The target is a zinc ribbon domain-containing protein from Chloroflexota. Its site spans strands and adjoining loops in two stretches of the chain, and offers an aromatic side chain flanked by basic ones.

Target sequence: MVKVRCFKCGNAFQLTEQYIANELAAQGIDGKPSHYVAECPQCRQANKVSLKRVRLPEPESAEGQEGQEA

Starting nanobody: QVKLEESGGGSVQTGGSLRLTCAASGRTSSTDIAGWFRQAPGKEREFVSGIDWDTGIAGYADSVKGRFTISRDNAKNTVDLQMNSLKPEDTAIYYCAAAEFTLYLDEDNDDIYWGQGTQVTVSS

The predicted pose of the binder on its target:
């Protein structure tokens, strides 16, 4: 679980590593970026979340694998 | 290394005002979020207010909305908390915090910088 506190409203919420991996794949992002942008469920403020200590699993998207790259 | 130094704490009567200042010496562009937390005796440390250094977007815990105002000064590397209409329930040690991203209170000090705290006492 990746823990976040919204800097604007103080709401504490959590994201699973699987959710983050799936969202990044859906956005077409390869590898692991330095941060993830999460929307606070209470006030909708975008919060940057560090991924430097986060291990991401393989994405579960139905069409996530397109074969080999050129 | 970022060092945070709070000032402006003290004692006031109910309805009074105080202004807290947090000086962030040694800050680099990698510290994007600043905020204030407080801890009353026998209670957990709680969020009071936060601000994004770059955008100036600010927010507040419900218990202080309309009474407290957070601001930052990028030239001075300071974050201020103006506290108006103070109540006895506001009595606590106030801590400045700064982080690259989130201000989550983890037992593991994940790049969150804390000040030493400043006492605010509001008497009846």
């Amino acid at each position: 679980m990746v823990k976040v506190r919204c800097f604007k409203c103080g709401n504490a919420f959590q994201l699973t590593e699987q959710y983050i991996a799936n969202e990044l794949a859906a956005q077409g992002i390869d590898g692991k970026p330095s941060h993830y942008v999460a929307e606070c469920p209470q006030c909708r403020q975008a919060n940057k979340v560090s991924l430097k200590r986060v291990r991401l699993p393989e994405p579960e998207s139905a069409e996530g694998q397109e074969g080999q790259e050129a | 290394q970022v060092k945070l130094e709070e000032s402006g704490g003290g004692s006031v009567q109910t309805g009074g005002s105080l202004r807290l200042t947090c000086a962030a010496s040694g800050r680099t562009s990698s510290t994007d979020i600043a905020g204030w937390f407080r801890q009353a005796p026998g209670k957990e440390r709680e969020f009071v207010s936060g601000i994004d250094w770059d955008t100036g977007i600010a927010g507040y815990a419900d218990s202080v909305k309309g009474r407290f105002t957070i601001s930052r000064d990028n030239a001075k590397n300071t974050v201020d908390l103006q506290m108006n209409s103070l109540k006895p329930e506001d009595t606590a040690i106030y801590y400045c915090a700064a982080a690259e991203f989130t201000l989550y209170l983890d037992e593991d000090n994940d790049d969150i910088y804390w000040g030493q705290g400043t006492q605010v006492t509001v008497s009846s």

Numbering runs sequentially along each chain, without an antibody scheme. All structures and binding effects here are computed predictions, not measurements.

At the start, the binder's I33, F47, D52 and I57 gather around the target's F7, while CDR3 reaches target residues K3 to R5, H35 and K48 to R53.

## Variant 1: I51->V and G59->Q

The predicted affinity of this variant comes out far behind the starting design. Both CDR2 residues originally just graze the target, I51 at F7 and G59 at K8. The variant has no reliable pose, and neither swap can be singled out.

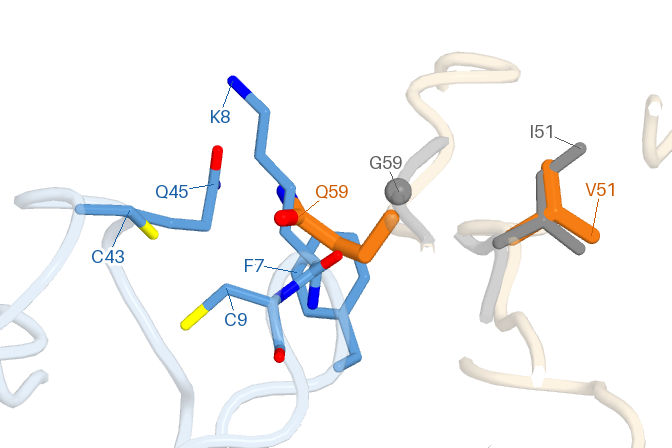
I51->V and G59->Q overlaid on the earlier pose near target F7 and K8, with old side chains gray, new ones orange and target residues blue. The close-ups each come from a single predicted structure, whose polar contacts are dashed; the text goes by what most predictions agree on, which may be fewer bonds.

## Variant 2: G59->Q and Y104->Q

Modelled with the target, this pair appears to bind far more weakly. Y104 in CDR3 originally lies against the target's K3, V4 and R5, and the variant finds no dependable placement. Losing the ring may matter, but so may G59->Q, shared with variant 1.

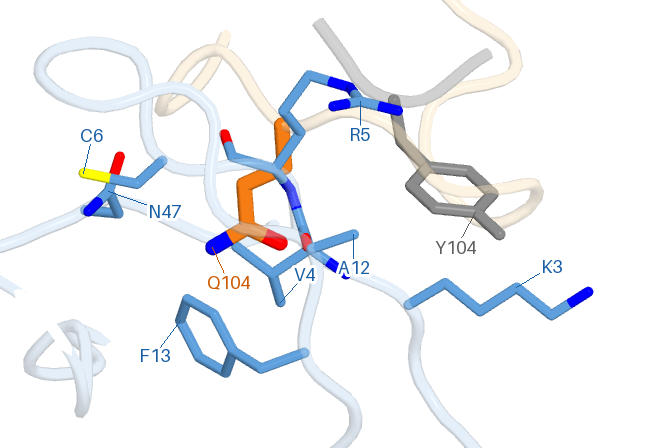
Y104->Q overlaid on the earlier pose near target K3, V4 and R5.

## Variant 3: G50->E and L103->F

These swaps are predicted to weaken binding greatly. Beforehand, the binder's G50 (CDR2) brushes target F7, and L103 (CDR3) brushes target R5. Both positions gain bulk, but the new pose is too uncertain to show whether either is crowded.

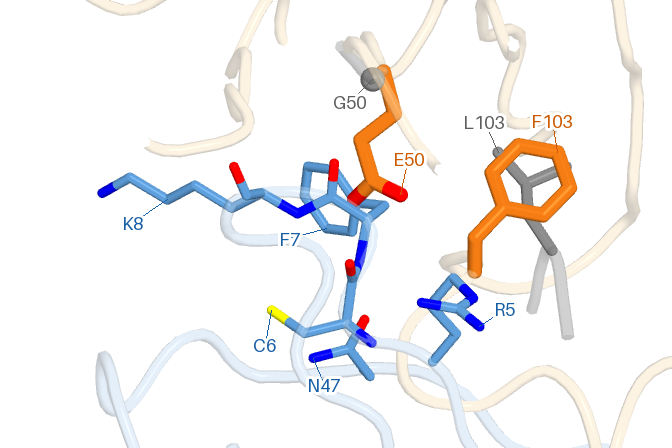
G50->E and L103->F overlaid on the earlier pose near target R5 and F7.

## Variant 4: I33->M

The computed verdict on I33->M is a loss. This CDR1 isoleucine rests against the target's F7, whereas methionine yields no trustworthy pose. A longer, more flexible chain may fit poorly beside the ring.

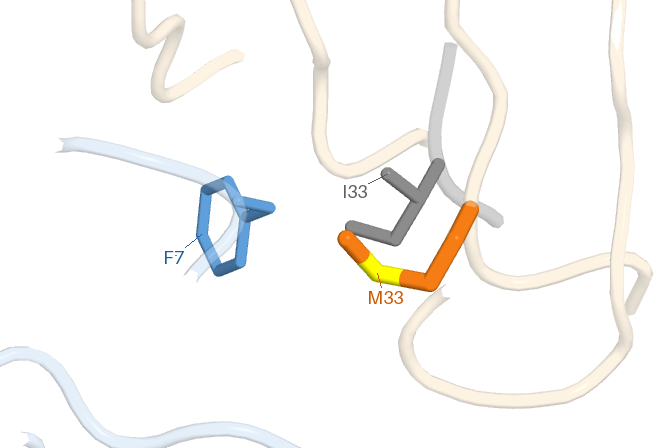
I33->M beside target F7.

## Variant 5: D110->E

In the prediction, D110->E is a neutral change and is not kept. The CDR3 aspartate presses against the target's R53 and forms a salt bridge with it, while glutamate hardly reaches it. That bridge seems to contribute little here.

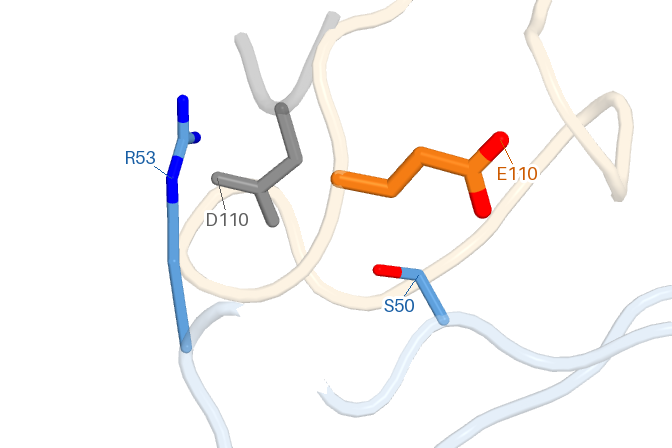
D110->E near target S50 and R53.

## Variant 6: F101->Q

Predicted affinity with F101->Q falls behind the best design so far, still the starting one. The CDR3 phenylalanine covers the target's H35, K48, V49 and S50. Glutamine retains only S50, adding a hydrogen bond to its backbone that apparently cannot replace the ring's broad contact.

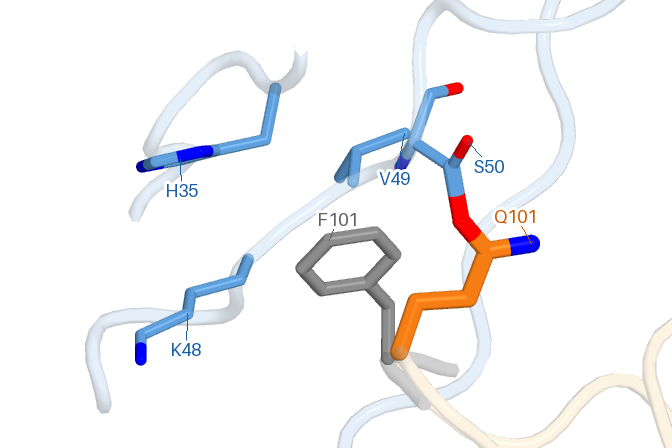
F101->Q with target H35, K48, V49 and S50.

## Variant 7: D52->S

The modelled D52->S variant looks like a stronger binder and becomes the best design so far. Both residues sit against the target's F7 from CDR2, where a small, uncharged serine may be easier to bury than a carboxylate. Elsewhere, the binder's T102 gains contact with target V4, and its D32 loses a salt bridge to target K48.

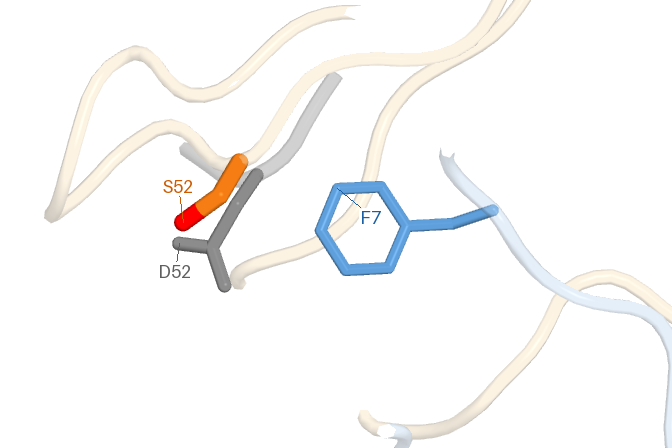
D52->S beside target F7.

## Variant 8: F101->Y and L105->A

Together these CDR3 swaps are predicted to strengthen binding, and both carry forward. Tyrosine keeps the ring against the target's H35, K48 and S50 but leaves V49. L105 only skims target R5, and alanine lightly touches K3, V4, R5 and A12. The binder's D110 loses its salt bridge to target R53. These contacts do not reveal which swap helps.

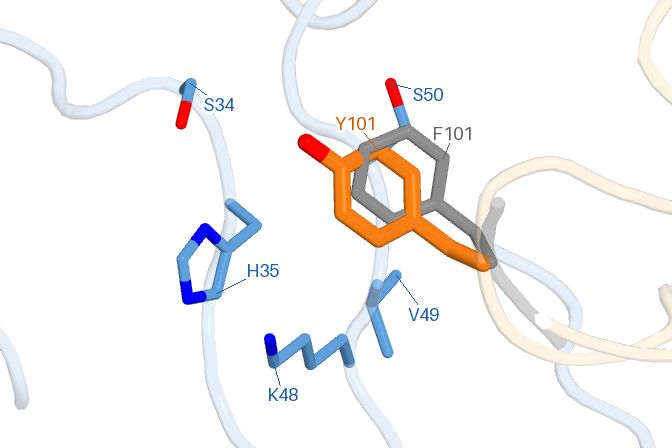
F101->Y with target S34, H35, K48, V49 and S50.

## Variant 9: L103->F

The computed verdict on L103->F is a gain, and it stays. Phenylalanine preserves leucine's backbone hydrogen bond with the target's R5 and adds contact with R5 and F7, neighbors that suit an aromatic ring. The binder's Y101 now hydrogen bonds to target S34, and A105 pairs its backbone with target K3, although F47 and T102 lose contact with target R5 and V4, respectively.

In hindsight, G50->E is the likelier problem in variant 3, though the background differs.

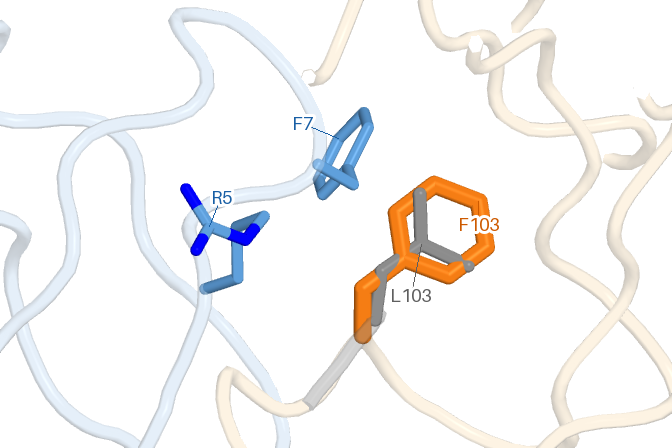
L103->F with target R5 and F7.

## Variant 10: F103->K

F103->K is a large predicted setback. The ring lying against the target's R5 and F7 is gone, and no credible pose remains. Lysine lacks a flat face and may bring unwelcome positive charge near the arginine.

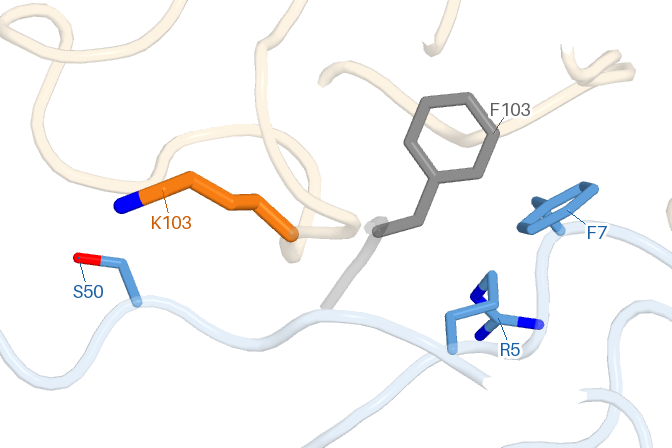
F103->K near target R5, F7 and S50.

## Variant 11: I33->A and I57->S

This variant comes out ahead in predicted affinity and becomes the best design so far. Alanine largely withdraws from the target's F7. In CDR2, serine keeps isoleucine's contact with target F7, gives up K8 and hydrogen bonds to Q45. The binder's Y101 and T102 also settle against target S34 and V49, respectively. Smaller side chains may let the loops seat better, but neither swap is tested alone.

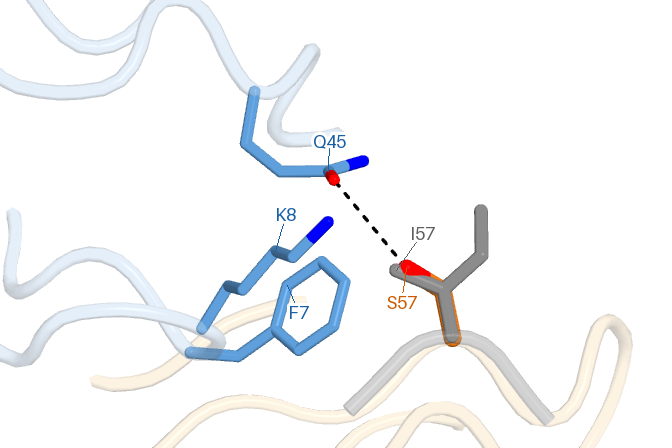
I57->S with target F7, K8 and Q45.

## Variant 12: S57->H and Y101->R

In the modelled complex, this pair seems a much weaker binder, with no settled pose. It replaces the serine bonded to target Q45 and the tyrosine spanning target S34, H35, K48 and S50. Arginine could be repelled by K48, though the bulkier histidine could also contribute.

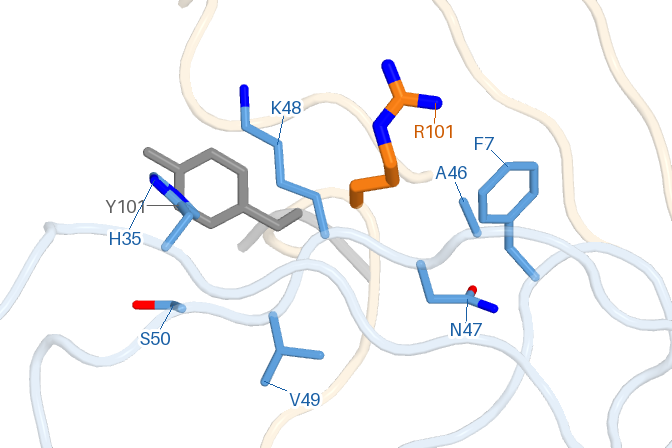
Y101->R near target H35, K48 and S50.

## Variant 13: S52->T

S52->T is predicted to weaken binding. Threonine still meets the target's F7, but its extra methyl may shift the fit. The binder loses the hydrogen bond from S57 to target Q45, Y101's packing against target S34, and T102's backbone bond with target K48. A new hydrogen bond from its E100 to target S50 apparently does not compensate.

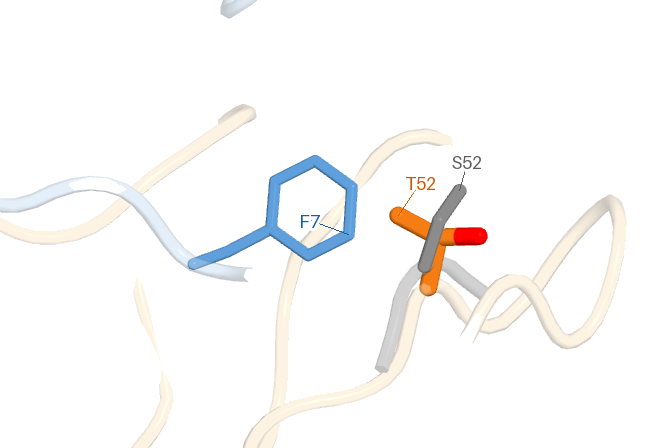
S52->T beside target F7.

## Variant 14: A58->Y and A105->L

The computed verdict here is a heavy loss. In CDR2, A58 grazes the target's K8, and tyrosine merely grazes F7 as well. Leucine keeps alanine's contacts with target K3 and extends to R5 and A12. The binder's F47 and E100 also gain contacts, but Y101 loses target S34, and T102 loses its hydrogen bond to the backbone of target F7. Added bulk at either position may displace CDR3.

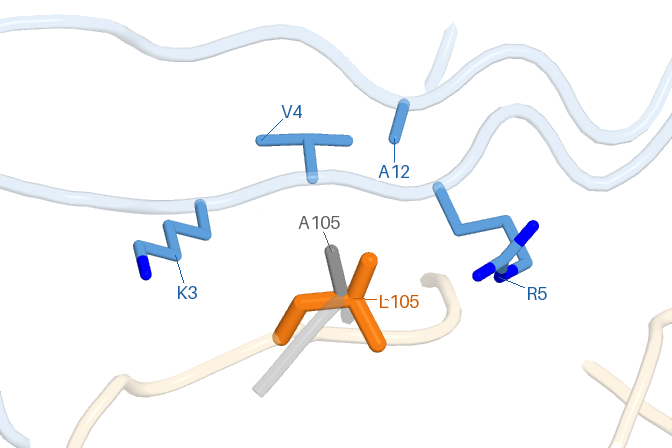
A105->L with target K3, V4, R5 and A12.

## Variant 15: Y101->H and Y104->E

This pair is a major predicted setback and leaves the pose unresolved. By now, Y104 hydrogen bonds to the backbone of the target's S50, while Y101 covers the patch around target H35. The smaller replacements may be unable to hold these contacts, though their effects cannot be separated.

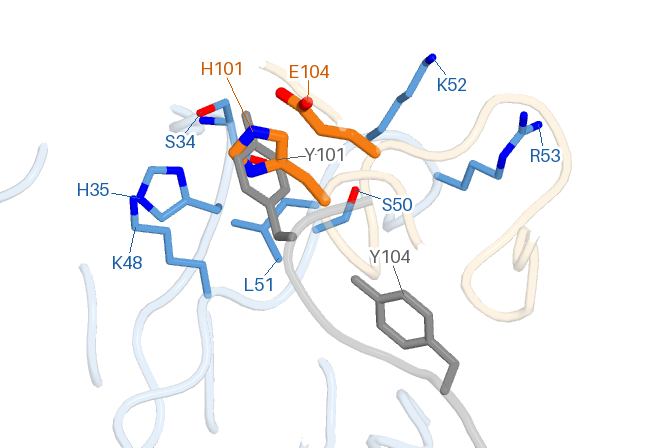
Y101->H and Y104->E overlaid on the earlier pose near target S34, H35, K48 and S50.

## Variant 16: F103->Y

Predicted affinity with F103->Y drops far behind the best design so far. Only a hydroxyl is added to the ring that meets the target's R5 and F7, yet the variant has no reliable pose. The site may lack room or a partner for that polar group.

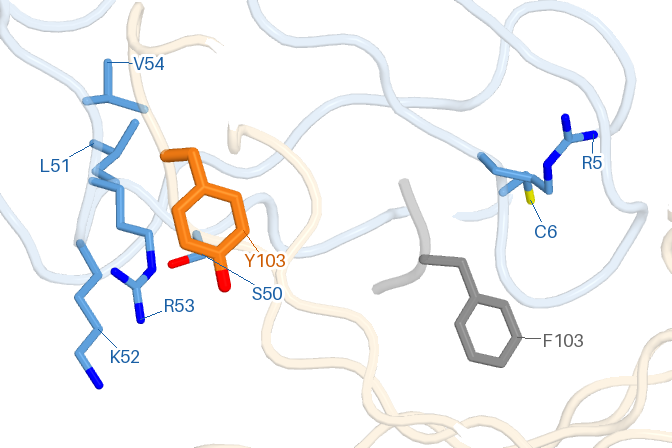
F103->Y overlaid on the earlier pose near target R5, C6 and S50.

## Variant 17: S57->I and D111->E

Modelled with the target, this pair appears to bind more strongly and is kept. The restored I57 trades the hydrogen bond to target Q45 for contact with K8, still touching F7. In CDR3, glutamate retains aspartate's hydrogen bond to target S50 but rests against R53 instead of forming a salt bridge. The binder's D110 stops packing against that arginine, though it has a salt bridge to it in this model. Either swap could account for the gain.

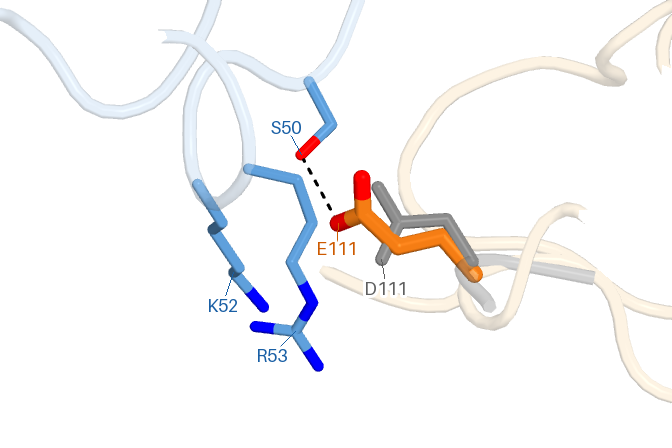
D111->E with target S50, K52 and R53.

## What the predictions favor

Variant 17 is the best overall, with a confidently modelled interface and predicted binding far better than the start. It carries I33->A, D52->S, F101->Y, L103->F, L105->A and D111->E.

Final sequence: QVKLEESGGGSVQTGGSLRLTCAASGRTSSTDAAGWFRQAPGKEREFVSGISWDTGIAGYADSVKGRFTISRDNAKNTVDLQMNSLKPEDTAIYYCAAAEYTFYADEDNDEIYWGQGTQVTVSS

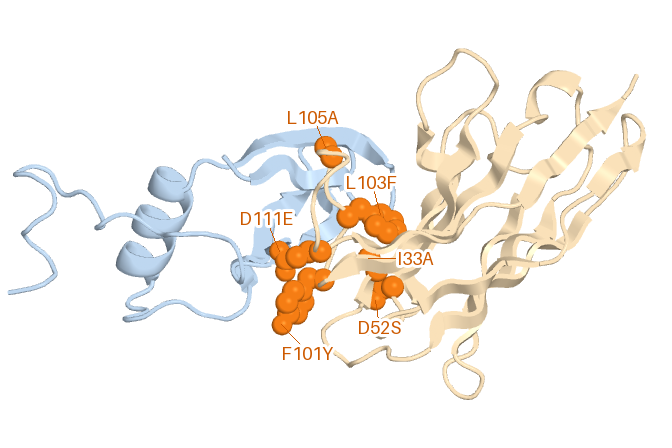
The whole final complex, with the target pale blue, the binder pale orange and side chains that differ from the start as orange spheres.

The predictions favor enclosing the target's F7 with the binder's hydrophobic F47, I57 and F103, alongside a small, uncharged S52. Binder position 103 does best as phenylalanine, and position 101 favors a large aromatic ring over the target's H35, K48 and S50. Alanines at binder positions 33 and 105 fit well, though each arrives with another swap.

Hydrogen bonds to the target's backbone run through the interface, from the binder's Y60 to K8, T102 to R5, F7 and K48, F103 to R5, Y104 to S50 and A105 to K3. The binder's acidic E100, D110 and E111 complement target K52 and R53, but individual salt bridges appear expendable.

On the binder, the predictions argue against methionine at 33, aspartate or threonine at 52, glutamine at 101, and lysine or tyrosine at 103. Enlarging G50, A58 or G59, or replacing Y104, also looks risky, although that evidence comes only from paired swaps.